The target is a copper chaperone from Actinomycetes.

Target sequence: MSGCCSTNNAQKNNNAGAYTVVGMTCGHCVTSVTEEVGEIAGVRDVSVDLASGALTFNSDQPVSRDAVNAAVREAGYQLA

Starting nanobody binder, numbered sequentially along the chain: QVQLVESGGGLVQAGGSLRLSCVVSGSYSSRYVMGWYRQAPGKQRELVAAINSKDRIHYVDSVKGRFTISKDNAKKTVYLQMNSLKPEDTADYFCNLQDVTGYFEDVWGQGTQVTVSS

Backbone model:
Amino acid sequence: MSGCCSTNNAQKNNNAGAYTVVGMTCGHCVTSVTEEVGEIAGVRDVSVDLASGALTFNSDQPVSRDAVNAAVREAGYQLA
Amino acid sequence: QVQLVESGGGLVQAGGSLRLSCVVSGSYSSRYVMGWYRQAPGKQRELVAAINSKDRIHYVDSVKGRFTISKDNAKKTVYLQMNSLKPEDTADYFCNLQDVTGYFEDVWGQGTQVTVSS
Repeated sequence: MSGCCSTNNAQKNNNAGAYTVVGMTCGHCVTSVTEEVGEIAGVRDVSVDLASGALTFNSDQPVSRDAVNAAVREAGYQLA
Repeated sequence: QVQLVESGGGLVQAGGSLRLSCVVSGSYSSRYVMGWYRQAPGKQRELVAAINSKDRIHYVDSVKGRFTISKDNAKKTVYLQMNSLKPEDTADYFCNLQDVTGYFEDVWGQGTQVTVSS
């Protein structure tokens, strides 16, 4: 963390999540995933990249993979 | 403009109960999370409980079985029923409204102090 070679972030919250979503092919897909994941308690700063399927977020509390999976499935997609 | 007004805090003996209320005024997103957070002196603010626009509820482990979050859409009010209170529950309690799309800033109430005496 401190002294890391990465230039992207100084430090992230312990509750941050990083996942890959499969099956997204359009901008509506990104919006749907963003909204469903954002409705998980404490989740903030949801970012979804259509090209890679990357899903990242910060959170005010621990978020399980099962909770993320449920949200992504509600949007109509799957976690990798 | 959306505003949140908390009430219901106070001094209570350990084992006692309090009910916090958060009244929402103004127009807000149809997709949202409302939550109760708390901050004790010298500590970071932490999530306590949340309820989203689809009535999905979450509690942190330290309050499960003791606290209950609910909402009344007609009154635009979110409640936190706090039972079996412990001195470690002493904190400022804040209501939060979050737009899930990220287009609007989060809205916070002014806070209401809960003090639990031993």

All structures and binding effects described here are computed predictions, not measurements.

## Design 1: Arg31Tyr

Per the model, Arg31Tyr probably lowers affinity for the target. In the starting design, which is the baseline, Arg31 of the binder's CDR1 loop forms salt bridges with Glu35, Glu36 and Glu39 on a target helix. The variant has no reliable pose, plausibly because neutral tyrosine cannot balance this acidic cluster.

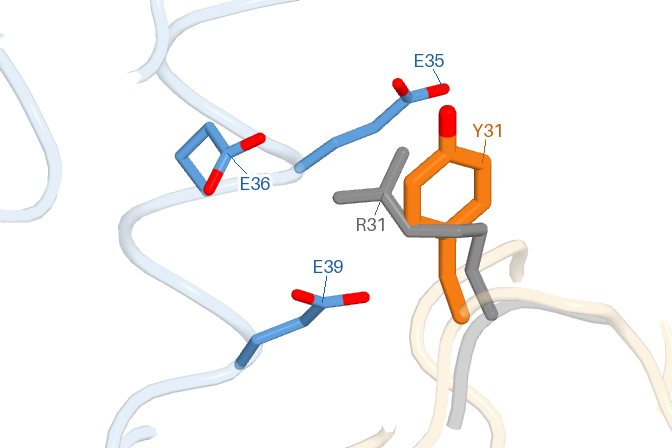
Arg31Tyr beside target Glu35, Glu36 and Glu39, with the old side chain gray, the new one orange and target residues blue. Throughout, dashed lines are the polar contacts of just the one model drawn; some don't hold up in repeat predictions, and the text doesn't count them.

## Design 2: His58Ser

With His58Ser, the binder is expected to bind about as strongly as the baseline, which stays in place. His58 in CDR2 rests against target Ala41 and Gln61 and hydrogen-bonds to the latter. The smaller serine only grazes both, suggesting that the histidine's contacts are dispensable.

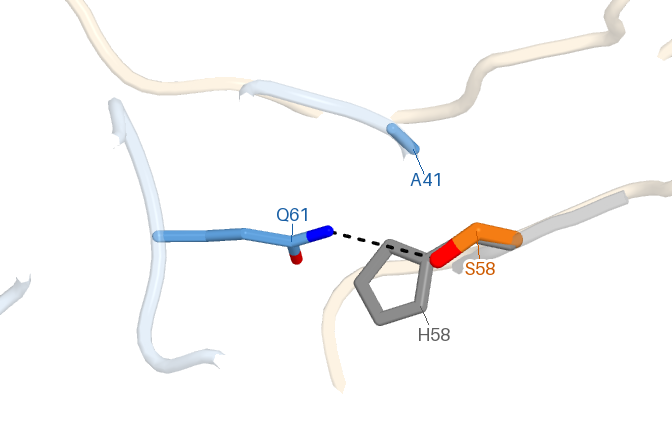
His58Ser with target Ala41 and Gln61.

## Design 3: Gln98Glu

The computed comparison places Gln98Glu below the baseline. Gln98 in CDR3 hydrogen-bonds to the backbone of target Val43 and lies against target Arg44. Glutamate might seem a natural partner for that arginine, but no dependable pose emerges. Losing the amide's hydrogen-bond donor may matter more than gaining a negative charge.

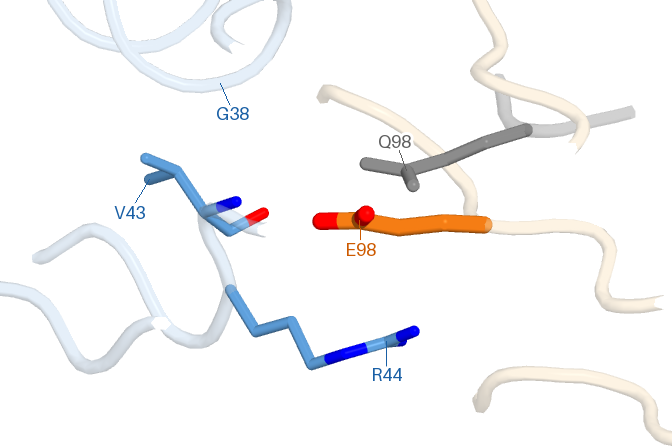
Gln98Glu with target Gly38, Val43 and Arg44.

## Design 4: Arg31Glu

Arg31Glu is flagged for a possible loss of predicted affinity. It reverses the charge that pairs with target Glu35, Glu36 and Glu39, and the model cannot place the variant with confidence. Repulsion between like charges is a likely cause.

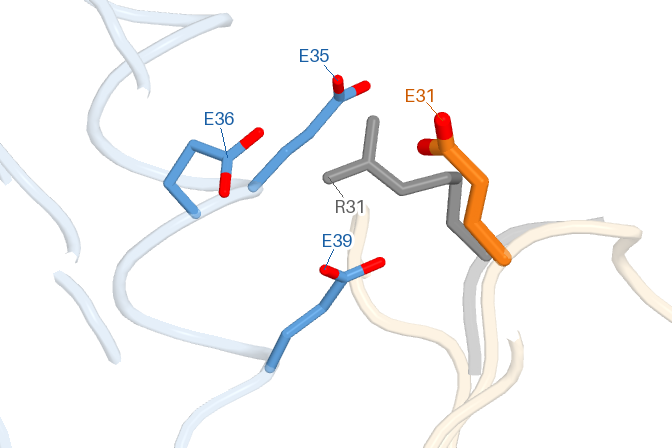
Arg31Glu, laid onto the earlier design's pose, with target Glu35, Glu36 and Glu39.

## Design 5: Ala50Pro

The model indicates that Ala50Pro probably reduces affinity. Ala50, at the start of CDR2, sits against target Ala41, whereas the proline variant has no well-defined pose. Proline removes a backbone hydrogen-bond donor and adds a ring, so it may distort the binder's strand or crowd this contact.

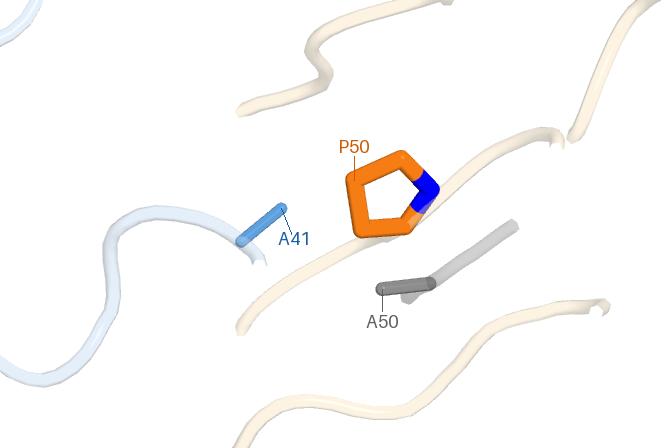
Ala50Pro with target Ala41.

## Design 6: Asn52Tyr

A binder carrying Asn52Tyr is predicted to bind less strongly. Asn52 in CDR2 lies against target Glu39, and with tyrosine the binding arrangement becomes uncertain. The aromatic ring may be too large for the space where the target's helix gives way to a loop.

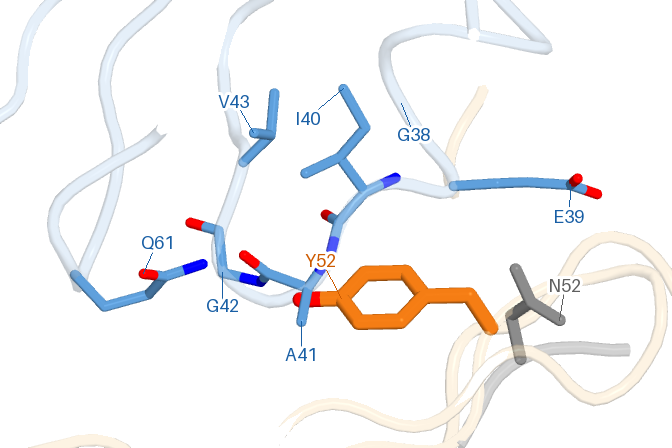
Asn52Tyr, laid onto the earlier design's pose, with target residues Gly38 through Val43 and Gln61.

## Design 7: Lys54Ser

Predicted binding for Lys54Ser is roughly level with the baseline, and the mutation is not kept. Lys54 in CDR2 forms salt bridges with target Glu36 and Glu39, while serine retains only a marginal contact with Glu39. These salt bridges appear to add little, perhaps because water competes well for the charges.

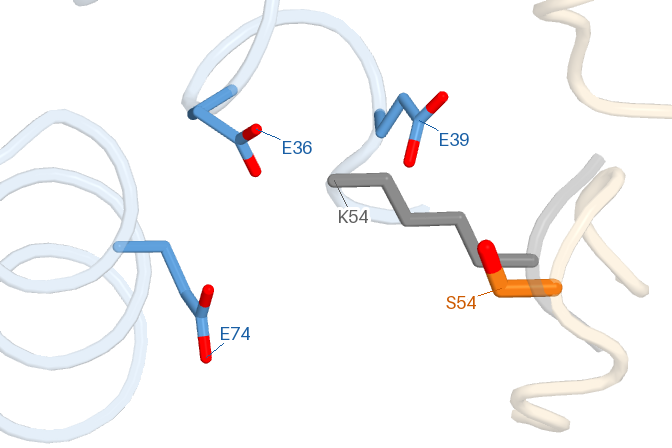
Lys54Ser with target Glu36, Glu39 and Glu74.

## Design 8: Arg31His

The prediction for Arg31His points to a possible affinity loss. The salt bridges to the target's glutamates give way to an unreliable pose. Histidine is shorter than arginine and mostly uncharged at neutral pH, so it probably supplies neither the reach nor the charge required.

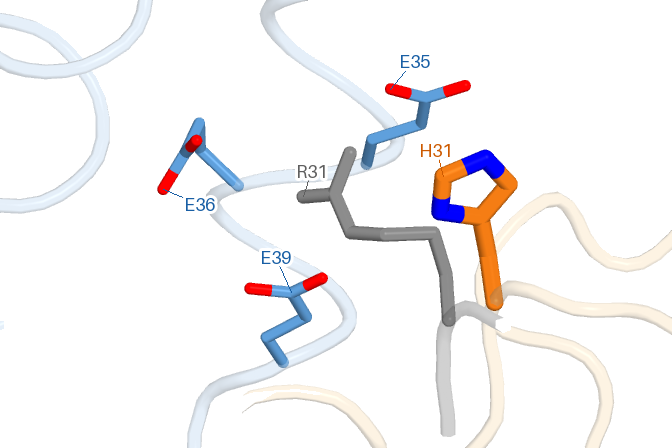
Arg31His with target Glu35, Glu36 and Glu39.

## Design 9: Arg31Asp

According to the model, Arg31Asp probably weakens binding. Aspartate brings a short, negative side chain to the target's acidic cluster, and again no trustworthy pose results. Aromatic and acidic replacements alike fall below arginine, which suggests that the lost positive charge is the common cause.

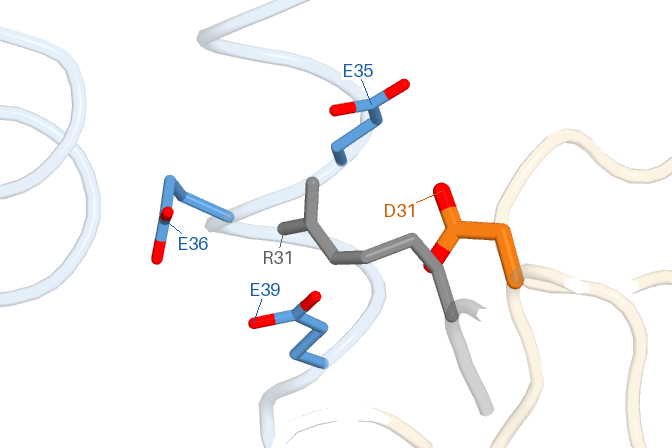
Arg31Asp with target Glu35, Glu36 and Glu39.

## Design 10: Val100Leu

With Val100Leu, the binder is expected to hold the target less tightly. Val100 in CDR3 fits against target Glu35, Gly38 and Glu39, where the glycine leaves a shallow space on the helix. Leucine is also hydrophobic but yields no settled pose, possibly because it is too long for that space.

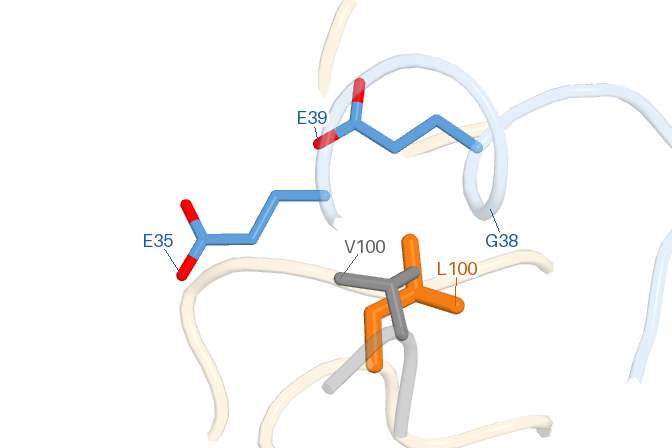
Val100Leu with target Glu35, Gly38 and Glu39.

## Design 11: Thr101Gly

The calculation places Thr101Gly above the baseline, and this design becomes the new baseline. Both threonine and glycine at this CDR3 position only brush target Glu35.

The differences lie elsewhere. Binder Phe104 now rests on target Thr34 and Gly38, and binder Arg31 packs against target Glu39, while binder Lys54 loses its salt bridge to Glu39. Glycine's backbone freedom may let CDR3 settle closer to the helix.

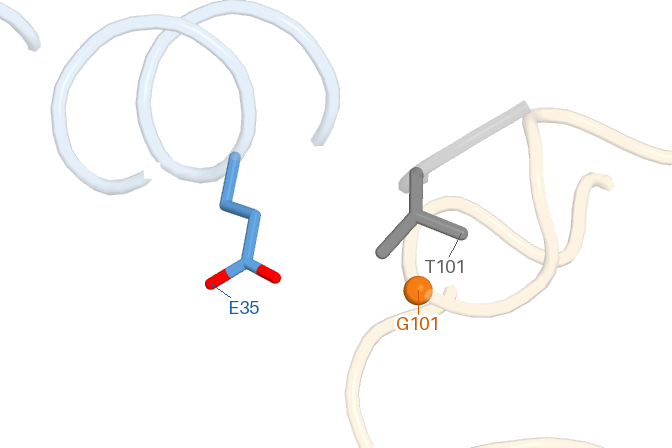
Thr101Gly with target Glu35.

## Design 12: His58Tyr

His58Tyr is flagged for a possible gain in predicted affinity and is carried forward. Like histidine, tyrosine lies against target Ala41 and Gln61, although binder Leu47 and Ala50 lose their packing on Ala41. The larger ring may cover this patch better, which would fit serine offering no gain, but the contacts alone do not establish this.

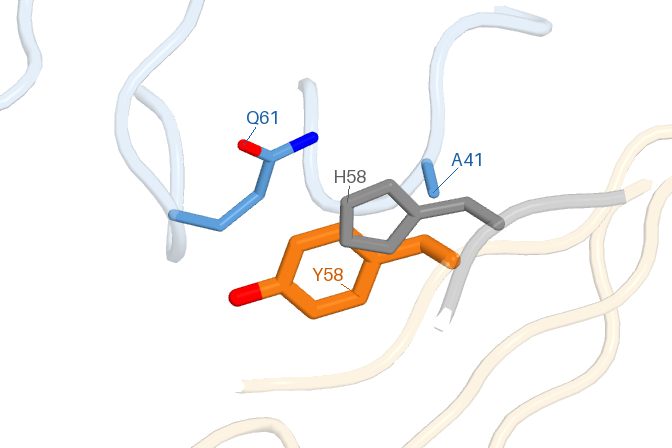
His58Tyr with target Ala41 and Gln61.

## Design 13: Tyr32Arg

Per the model, Tyr32Arg probably boosts affinity, and it joins the baseline. Tyr32 in CDR1 skims target Glu39, while arginine makes no persistent target contact.

Elsewhere, binder Leu47 regains its contact with target Ala41, binder Asn52 packs against target Glu39, and the backbone of binder Ser53 hydrogen-bonds to Glu39. Binder Arg31 loses its packing on Glu39, and binder Asn96 and Gln98 lose hydrogen bonds to target Arg44. The benefit seems indirect, perhaps reflecting shifted loops or longer-range attraction to the acidic surface.

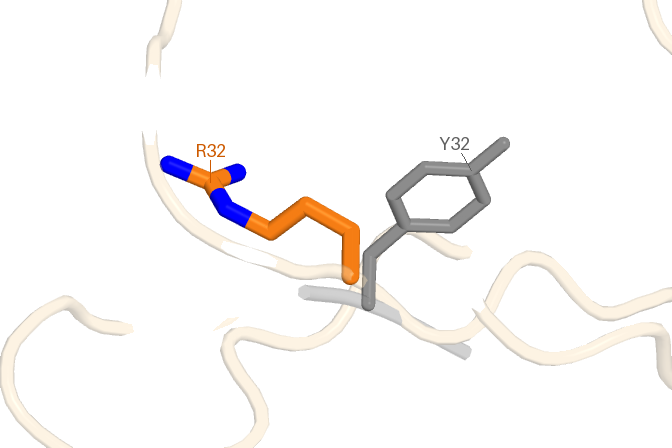
Tyr32Arg, with no target residue close enough to be drawn.

## Design 14: Ile57Leu

With Ile57Leu, the binder is predicted to bind about as strongly as before, so the baseline stands. Neither side chain at this CDR2 position engages the target consistently, and exchanging similar hydrophobic residues there would be expected to matter little.

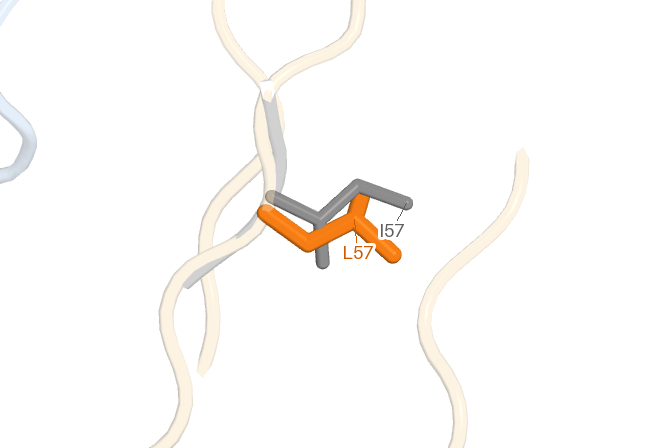
Ile57Leu, with no target residue near enough to be shown.

## Design 15: Tyr103Phe

The computed comparison puts Tyr103Phe about level with the baseline, and it is not retained. Tyr103 in CDR3 hydrogen-bonds to target Glu35, whereas phenylalanine lacks the hydroxyl and makes no lasting target contact. That hydrogen bond appears to contribute little.

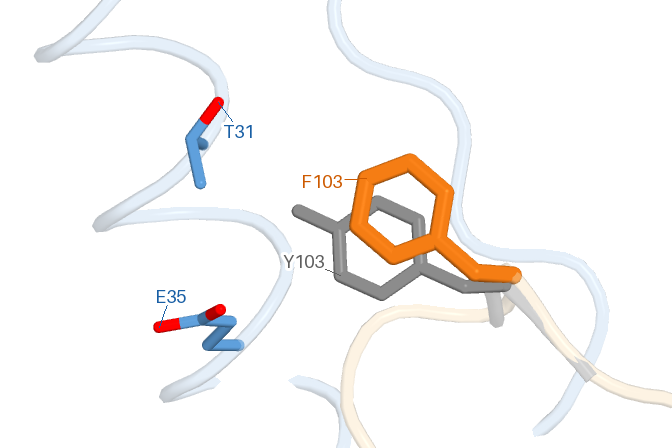
Tyr103Phe with target Thr31 and Glu35.

## Design 16: Val100Pro

The prediction for Val100Pro signals a possible affinity loss. Proline keeps valine's contacts with target Gly38 and Glu39 but not with Glu35, and binder Arg31 loses its salt bridge to target Glu36. Taken with the leucine result, this suggests that the site favors valine's particular shape, and that hydrophobicity alone is insufficient.

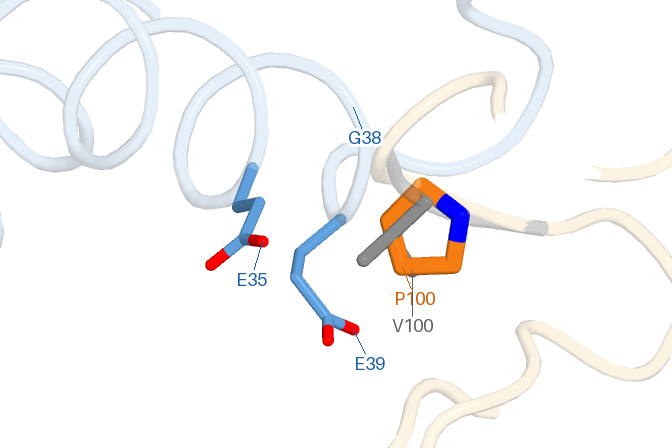
Val100Pro with target Glu35, Gly38 and Glu39.

## Design 17: Ala50Leu

The model indicates that Ala50Leu probably lowers affinity by a large margin. In the current baseline, binder Ala50 makes only light contact with target Ala41, which might suggest room to fill. The leucine variant, however, has no reliable pose. As with proline, the likely explanation is that this position poorly accommodates side chains larger than alanine.

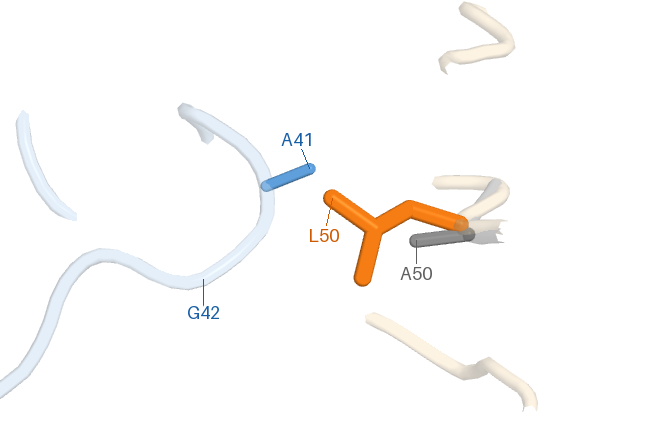
Ala50Leu, laid onto the earlier design's pose, with target Ala41 and Gly42.

## Design 18: Gln98Arg

A binder carrying Gln98Arg is expected to bind more strongly, and it becomes the baseline. Arginine preserves glutamine's hydrogen bond to the backbone of target Val43 and its packing on target Arg44. It adds a hydrogen bond to the backbone of target Gly42 and a salt bridge with target Asp60.

These gains apparently outweigh the nearby positive charge of Arg44, which also loses its hydrogen bond with binder Tyr37 and its salt bridge with binder Asp106. Together with the glutamate result, this suggests that the site rewards hydrogen-bond donors.

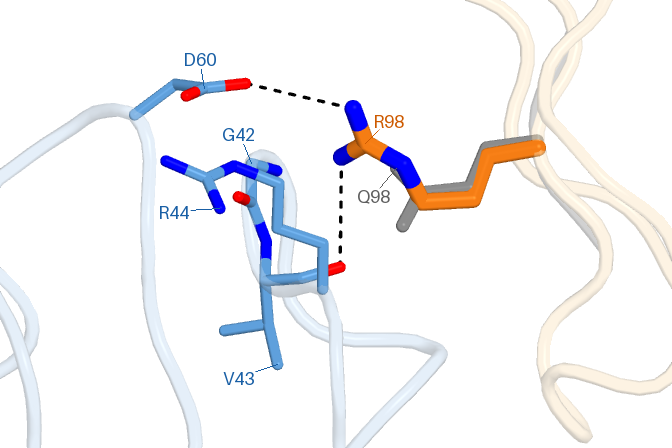
Gln98Arg with target Gly42, Val43, Arg44 and Asp60.

## Design 19: Tyr28Phe

Predicted binding for Tyr28Phe is about equal to the baseline, which is unchanged. Neither residue at this CDR1 position maintains contact with the target, so removing the hydroxyl has little apparent consequence.

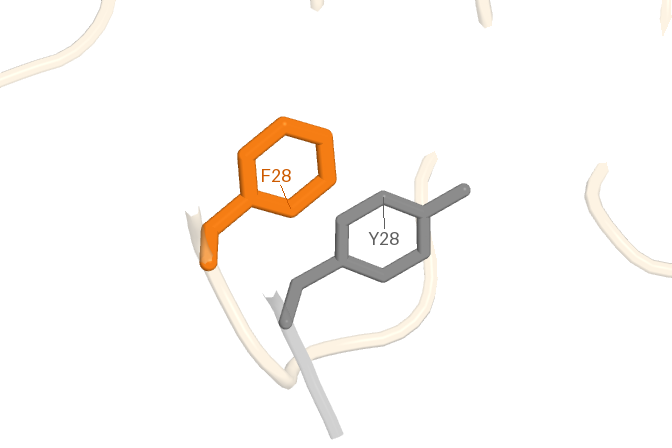
Tyr28Phe, with no target residue close enough to be drawn.

## Final design and target preferences

The best design overall is design 18, which combines Tyr32Arg, His58Tyr, Gln98Arg and Thr101Gly. It is predicted to bind far better than the starting design, and its interface is modelled with confidence.

Final sequence: QVQLVESGGGLVQAGGSLRLSCVVSGSYSSRRVMGWYRQAPGKQRELVAAINSKDRIYYVDSVKGRFTISKDNAKKTVYLQMNSLKPEDTADYFCNLRDVGGYFEDVWGQGTQVTVSS

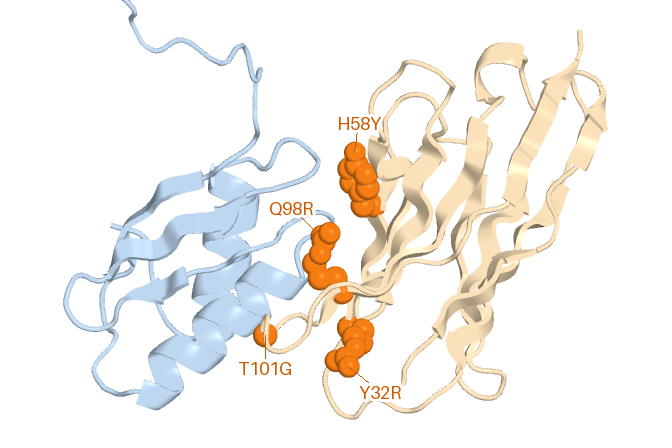
The final complex, with the target pale blue, the binder pale orange and side chains that differ from the start as orange spheres.

On the target's acidic helix, the predictions favor a long, positive side chain at binder position 31, where arginine bridges Glu35, Glu36 and Glu39. They also favor compact valine at position 100, against target Gly38, and flexible glycine at 101. Binder Val33, Asn52 and Ser53 surround target Glu39, and arginine at 32 appears to help indirectly.

On the target's loops, the predictions favor arginine at binder position 98, reaching the Gly42 and Val43 backbone and Asp60, and tyrosine at 58, covering Ala41 and Gln61. Binder framework residues Tyr37 and Leu47 also contact these loops, although neither is varied here. The polar contacts of binder Lys54 and Tyr103 appear individually dispensable.

The predictions argue against removing the positive charge at binder position 31, placing an acidic residue at 98, adding bulk at 50 or 52, and replacing Val100 with leucine or proline.